Our target is a 2'-5' RNA ligase from Actinomycetes. The site we are looking at spans strands, a helical stretch and several loops, and it mixes aromatic and aliphatic side chains with charged ones.

Here is the target: MSQGHSVLVVPVPELDEYIRDRTAHYDASFLSSDPAFVHAHITVLGPWLPEPSHADLDTVGSIMASSNPFDTTLATVDTFPDGLIHLRADPDGPLRALTAALVEAFPQCPPYEGRFPDPVPHLTLDRCTDGITRESVEADLRHRLPVHLHVDRVDLQWWANHDCHVRGSWHLGSPESEPGAPGPAVTPRSPVP

And here is our starting design, a helical minibinder of 63 residues: MKSSAEMKKQRLRELRDKIRSGEATPDDIREAKKLIWIMWQQGIDPSAVVSPEEIDAIFSLLD

Predicted structure:
């Protein structure tokens, strides 16, 4: 197994075509052949453990099981001072709560390696350059925004050159990620790949 | 052994130093752009290594 980067994310499949295209433009070695891997995402916690134990995975599962699904909207294209063009989630309180719970359980994995005491949940779109602006990205996305996102799942993604894949997936509010789990007979989830 | 995030930050520092000294090749500049973008995707903060002004300057090179 190659050296890589572990991250817990909320997938945003509605924007995946766009983000896959940008990924191909910048570094196609990060395009995943795993059909469960959604490139468009909001980071909940990264870096995470590169080799989590079964107990670590159980801890993540317990946090997700105790967290309710929620809705948020991705509508406004904005920039951070470093030129990163992004979408913010509004409301973002439940995302911040997921991050806080994970940080409490994994204090060795501070978000962004501790550089931001209160990181802003966001989806990275692109970066400012001579040919790419907030306005041009907004125009490119006009037919896809706003995204009304129902957050009911967190994925554990592995990022490595030529080897991006999902290593785990959890439903919010459910003790099991597979269809047919106790209590969820009304809306079974697709199998984890 | 260094983490993947630390390896990326180390490489970005090397590329930054080449760019600052005028010794960066076009391939070095393309690598820096790729690296910054992938760091953003992975939740690694490139501003730990390059200021926002430097990021803008890097992305303006080679147009």
């Amino acid at each position: 197994m190659s050296q890589g980067h572990s991250v817990l994310v909320v997938p945003v499949p509605e924007l995946d075509e766009y983000i896959r295209d940008r990924t191909a433009h910048y570094d196609a070695s990060f395009l995943s052949s795993d059909p469960a891997f959604v490139h468009a995402h909001i980071t909940v916690l990264g870096p995470w453990l590169p080799e989590p134990s079964h107990a670590d995975l159980d801890t993540v599962g317990s946090i997700m099981a105790s967290s309710n699904p929620f809705d948020t909207t991705l509508a406004t294209v904005d920039t951070f001072p470093d030129g990163l063009i992004h979408l913010r989630a509004d409301p973002d309180g439940p995302l911040r709560a997921l991050t806080a719970a994970l940080v409490e359980a994994f204090p060795q994995c501070p978000p962004y390696e501790g550089r931001f005491p209160d990181p802003v949940p966001h989806l990275t779109l692109d970066r400012c350059t001579d040919g790419i602006t907030r306005e041009s990205v907004e125009a490119d996305l006009r037919h896809r925004l706003p995204v009304h996102l129902h957050v009911d799942r967190v994925d554990l993604q592995w990022w490595a050159n030529h080897d991006c894949h999902v290593r785990g997936s959890w439903h919010l509010g459910s003790p099991e990620s597979e269809p047919g789990a106790p209590g969820p007979a009304v809306t079974p989830r697709s199998p984890v790949p | 052994m260094k983490s993947s995030a630390e390896m990326k930050k180390q490489r970005l520092r090397e590329l930054r130093d080449k760019i600052r000294s005028g010794e960066a090749t076009p391939d070095d500049i393309r690598e820096a752009k790729k690296l910054i973008w992938i760091m953003w995707q992975q939740g690694i903060d490139p501003s730990a290594v390059v200021s926002p002004e430097e990021i803008d300057a890097i992305f303006s090179l080679l147009d």

Every structure, gain, loss and tie you will meet is computed rather than measured. Each trial alters the best design so far, which we call the reference.

## Trial 1: Ser4Ala

Next to the reference, the Ser4Ala variant is predicted to bind about equally well. Ser4, in the binder's first helix, rests against target Gly4 and His5, and alanine does the same. The hydroxyl seems to add little in this setting, and we keep the starting design.

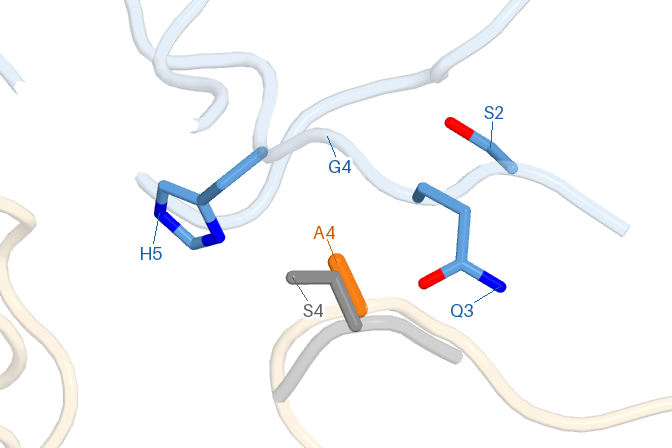
Ser4Ala near target Gly4 and His5, with the old side chain in gray, the new one in orange and target residues in blue. In every panel, a dashed line is a polar contact in that particular model; only those that persist from model to model count as bonds in the text.

## Trial 2: Ile44Val

Introduce Ile44Val and what you get is a decline in predicted binding. Ile44 sits in the loop after the binder's second helix and leans on target His5. Valine is only one carbon smaller, yet the variant cannot be placed reliably. That extra reach may matter, and isoleucine stays.

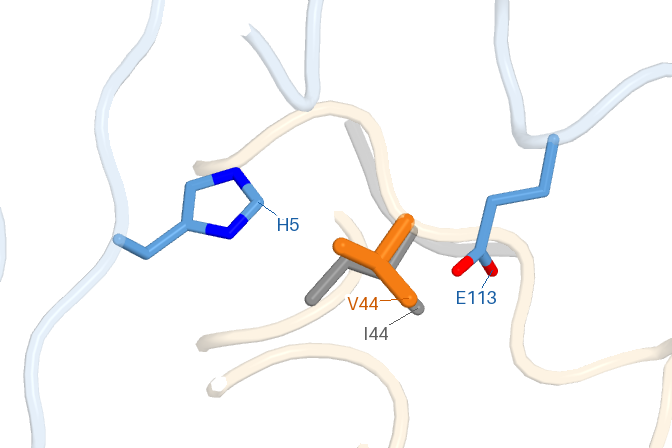
Ile44Val, with target His5 and Glu113.

## Trial 3: Ala5Tyr

Owing to Ala5Tyr, the modelled complex weakens. This first-helix alanine just grazes target Pro47 and Glu113, and with tyrosine the binding arrangement becomes uncertain. Perhaps there is too little room for a ring. We leave the reference alone.

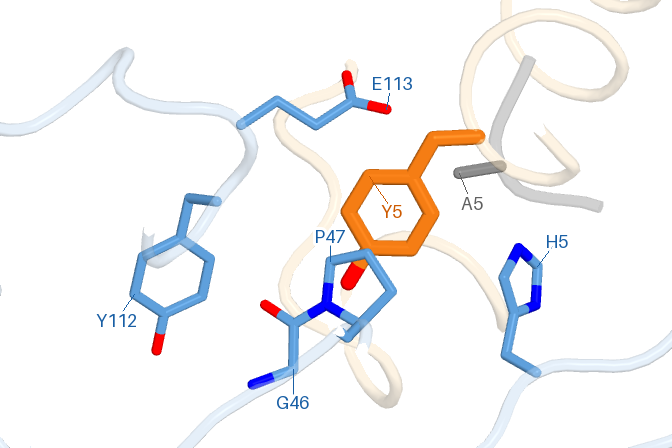
Ala5Tyr, with target His5, Pro47, Tyr112 and Glu113.

## Trial 4: Gly43Leu

Were the binder to take on Gly43Leu, the expected result would be a large loss of binding. Gly43, just past the second helix, brushes target Gly46 and Tyr112. The leucine variant gives no trustworthy structure, so we can only infer a cause. Glycine fits tight spaces and allows backbone turns that other residues resist, and either property could count here. We keep it.

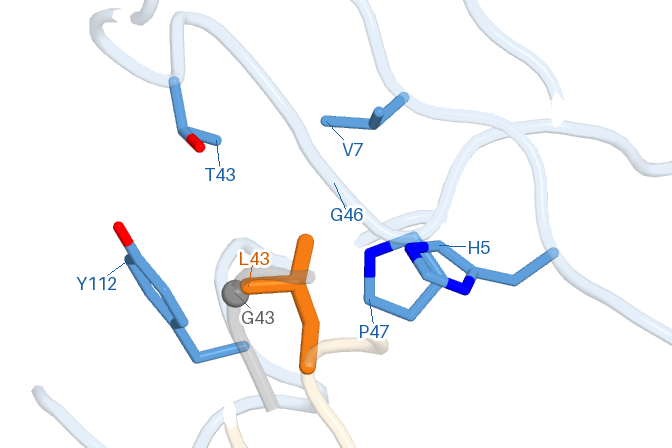
Gly43Leu, with target Thr43, Gly46, Pro47 and Tyr112.

## Trial 5: Trp37Ile

In this model, Trp37Ile appears to leave the binder far worse at binding the target. From the second helix, Trp37 lies against Arg22, Thr23 and Tyr26 on a target helix. With isoleucine, the prediction settles on no convincing placement. A small branched side chain probably cannot cover what the broad indole ring covers, so tryptophan remains.

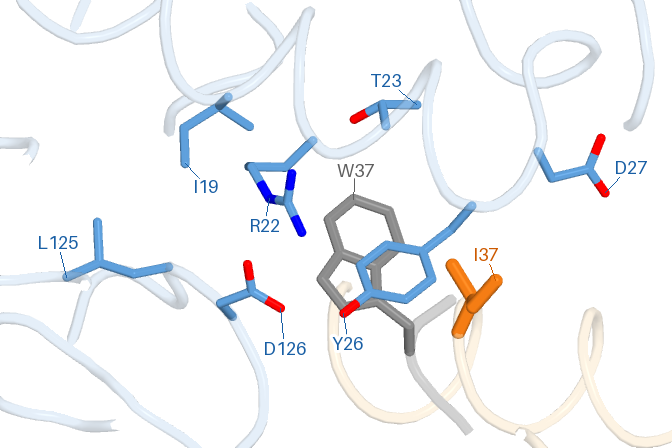
Trp37Ile, with target Arg22, Thr23, Tyr26 and Leu125.

## Trial 6: Gln42Ile

Compared with the reference, the Gln42Ile variant is predicted to bind better. Gln42, at the end of the second helix, touches target His5 and Trp159 and makes a backbone hydrogen bond to that histidine. Isoleucine gives up the bond, keeps both neighbors and reaches target Val7 too. A nonpolar side chain plausibly suits this patch of rings and hydrocarbon better than an amide does.

Elsewhere, binder Ser4 gains a hydrogen bond to target His5 while losing its snug fit against target Gly4, and binder Lys8 and Lys34 meet target His5 and Asp27, respectively. This variant becomes our reference.

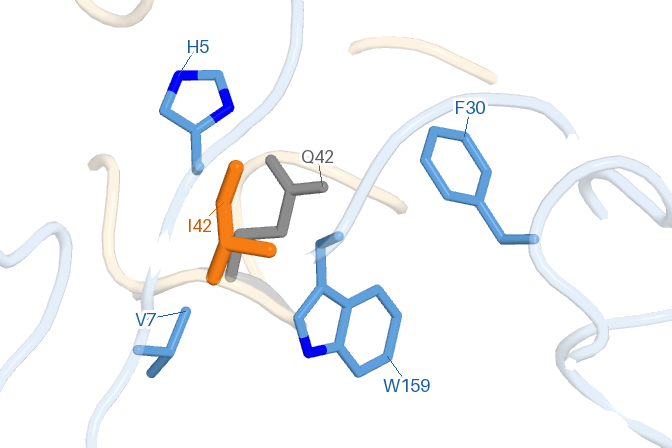
Gln42Ile, with target His5, Val7, Phe30 and Trp159.

## Trial 7: Ser4Ala

Introduce Ser4Ala on this reference and you get an improvement in computed binding. Here the serine hydrogen-bonds to target His5 and to the backbone of target Gly4, whereas alanine simply rests on the histidine. Losing those bonds does not explain a gain. But notice that the same replacement was neutral in the starting design, so its effect depends on the rest of the binder. We carry Ala4 forward.

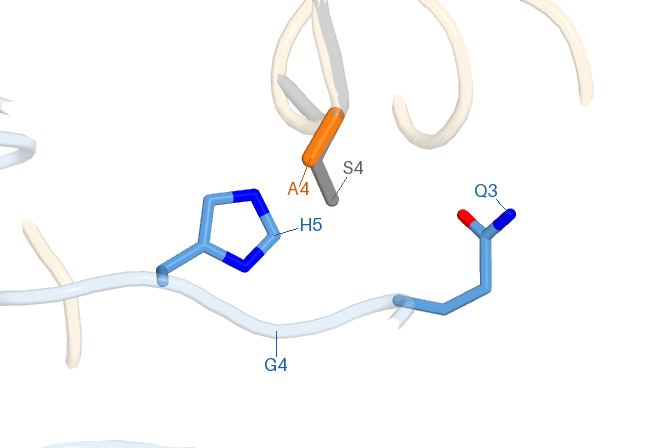
Ser4Ala, with target Gln3, Gly4 and His5.

## Trial 8: Ile36Val/Trp40Asp

With Ile36Val/Trp40Asp, the predicted complex strengthens greatly. Both positions lie in the second helix. Trp40 touches target Asp82, Leu84 and Arg127, with a hydrogen bond to Asp82. The new aspartate stays against Leu84 and forms a salt bridge with Arg127. Binder Val36 also meets that arginine, where Ile36 had no steady partner, while binder Trp37 loses touch with target Asp126.

Pairing opposite charges is an attractive explanation, but the replacements arrive together, so we cannot credit either alone. Both enter the reference.

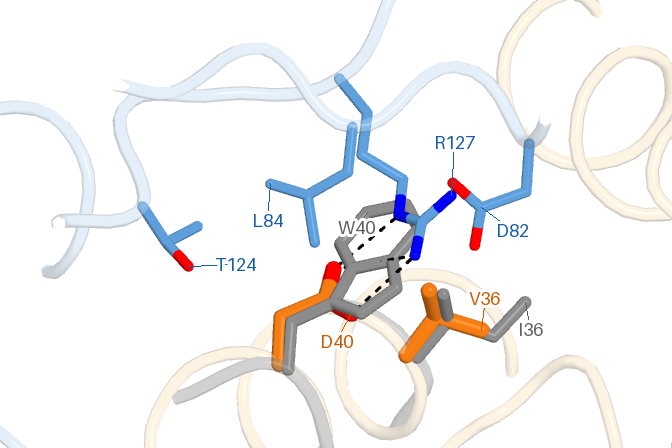
Ile36Val/Trp40Asp, with target Asp82, Leu84, Thr124 and Arg127.

## Trial 9: Asp40Arg/Ile42Leu

Were the binder to adopt Asp40Arg/Ile42Leu, the result would be a steep loss of predicted binding. Arginine trades the salt bridge with target Arg127 for one with target Asp82, and leucine no longer reaches target Val7. Binder Val36 also parts from Arg127, and binder Gln41 loses its backbone hydrogen bond to target His41.

New contacts, including a hydrogen bond from binder Ser47 to target Arg115, evidently do not compensate. We might suspect the positive charge placed near Arg127, though this pair cannot prove it. Neither replacement is kept.

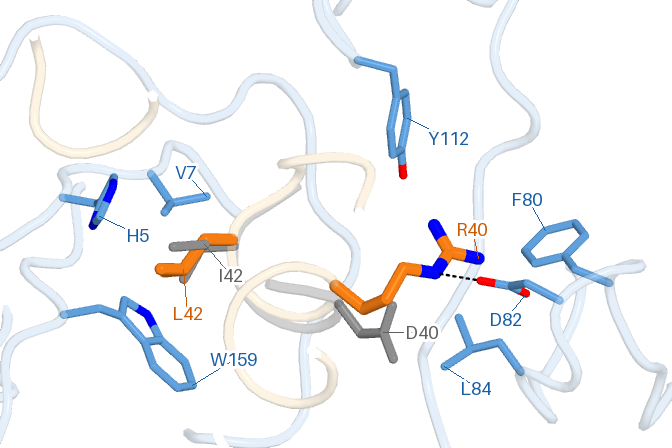
Asp40Arg/Ile42Leu, with target His5, Val7, Asp82, Leu84 and Trp159.

## Trial 10: Ala5Ser/Ala48Leu

As modelled, Ala5Ser/Ala48Leu appears to leave the binder no better or worse at binding. Serine keeps alanine's backbone hydrogen bond to target His5 and adds its own, apparently fitting where tyrosine may have been too big. In the binder's loop, Leu48 retains target Arg115 and reaches target Glu113, while binder Asp45 loses contact with target Phe116. Added contacts need not mean a better design, and the reference stands.

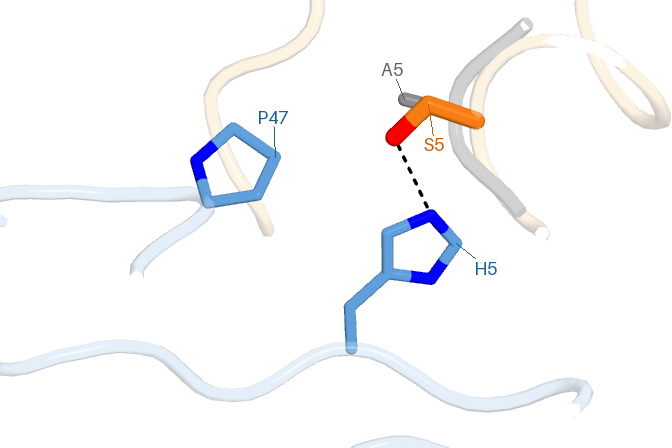
Ala5Ser, with target His5 and Pro47.

## Trial 11: Val36Ile/Ile42Leu

Beside the reference, the Val36Ile/Ile42Leu variant is expected to bind about as well. Ile36 touches target Arg127 just as valine does, and this time Leu42 meets target His5, Val7 and Trp159. Since these conservative replacements are tolerated together, position 40 becomes the likelier source of the large shifts in trials 8 and 9. We stay with Val36 and Ile42.

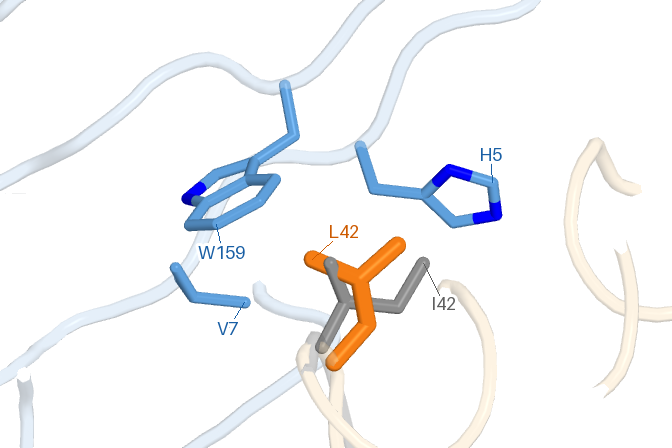
Ile42Leu, with target His5, Val7 and Trp159.

## Trial 12: Ile55Phe/Ser60Tyr

Bring in Ile55Phe/Ser60Tyr and you see no real shift in predicted binding. In the third helix, Phe55 keeps isoleucine's contact with target Arg127 and adds target Asp82. Tyr60 spreads over target Cys128, Thr129 and Asp130, where serine only skims the last. Meanwhile, binder Asp45 and Pro52 lose their hold on target Phe116 and Asp82, respectively. Gains and losses may cancel, and the reference is unchanged.

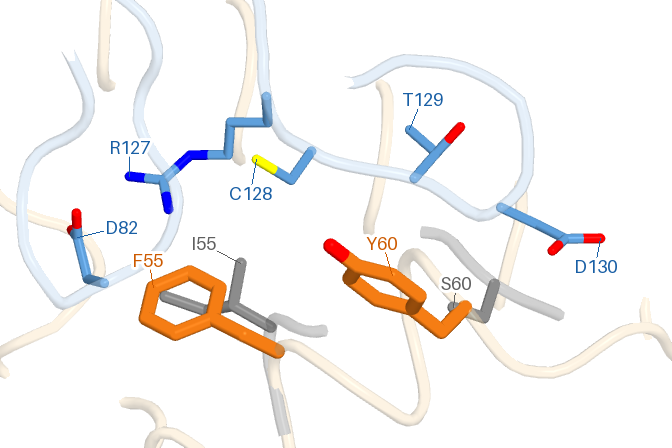
Ile55Phe/Ser60Tyr, with target Asp82, Arg127, Cys128, Thr129 and Asp130.

## Trial 13: Asp56Leu

Owing to Asp56Leu, the computed complex strengthens. This third-helix aspartate makes only glancing contact with target Cys128. Leucine settles against target Asp82, and binder Lys33 now meets target Tyr26. The benefit may come from closer packing, from removing a negative charge near an acidic target residue, or from both. Leu56 joins the reference.

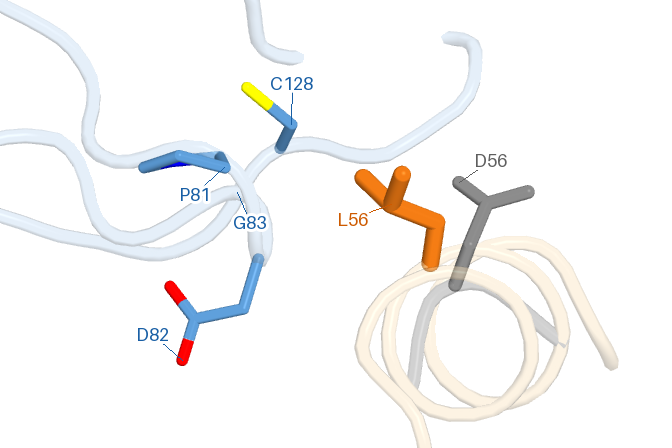
Asp56Leu, with target Pro81, Asp82, Gly83 and Cys128.

## Trial 14: Ile42Ala/Ala48Leu

If the binder took on Ile42Ala/Ala48Leu, the predicted result would be a loss of binding. Ala42 still touches target His5 but falls short of target Val7 and Trp159, and binder Lys8 leaves that histidine. Binder Leu48 and Lys9 both gain contact with target Glu113. Uncovering the nonpolar patch looks like the more probable cause, and we keep neither replacement.

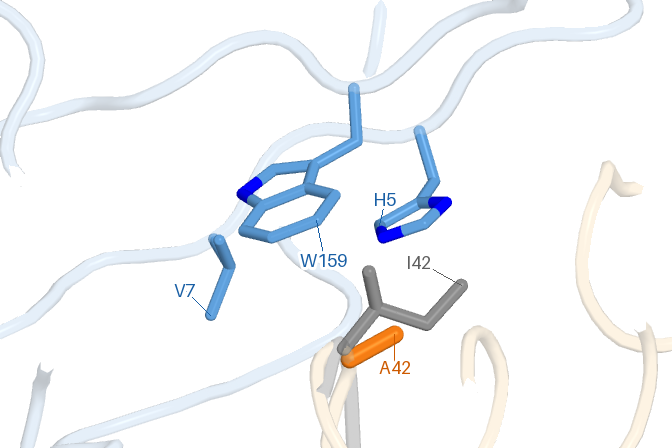
Ile42Ala, with target His5, Val7 and Trp159.

## Trial 15: Ala48Leu

In this model, Ala48Leu alone leaves binding about where it was. Leucine again adds target Glu113 to the existing contact with target Arg115, and binder Lys34 picks up target Tyr26. That tie points to Ile42Ala as the source of the previous decline. Ala48 stays.

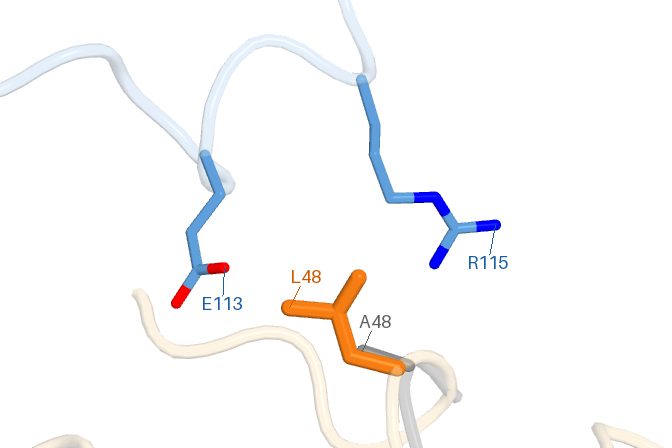
Ala48Leu, with target Glu113 and Arg115.

## The final design

Our best design carries Ser4Ala/Ile36Val/Trp40Asp/Gln42Ile/Asp56Leu. It is predicted to bind far better than the starting design, and its interface is modelled with confidence.

Here is its sequence: MKSAAEMKKQRLRELRDKIRSGEATPDDIREAKKLVWIMDQIGIDPSAVVSPEEILAIFSLLD

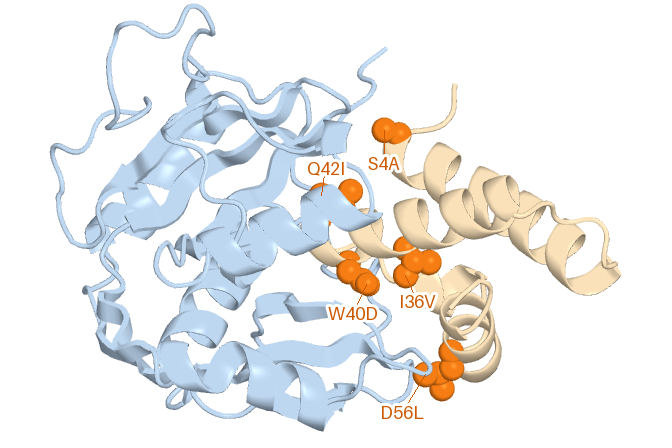
The whole final complex, with the target in pale blue, the binder in pale orange and the side chains that differ from the start as orange spheres.

So what does this target want from a binder? The predictions favor an interface built around the second helix and the loop after it. That means a broad aromatic, Trp37, against the target helix bearing Tyr26, and a sizeable aliphatic side chain at 42, isoleucine or probably leucine, over target His5, Val7 and Trp159. It most likely also means a negative charge at 40, facing target Arg127. In the binder's loop, the predictions prefer glycine at 43 and isoleucine at 44. Farther out, they favor alanine at 4 once Ile42 is present, and leucine at 56 beside target Asp82.

They argue against shrinking binder residues 37, 42 or 44, against bulk at 5 or 43, and probably against a positive charge at 40. The larger side chains tried at 48, 55 and 60 touch more of the target, but bring no predicted gain in binding.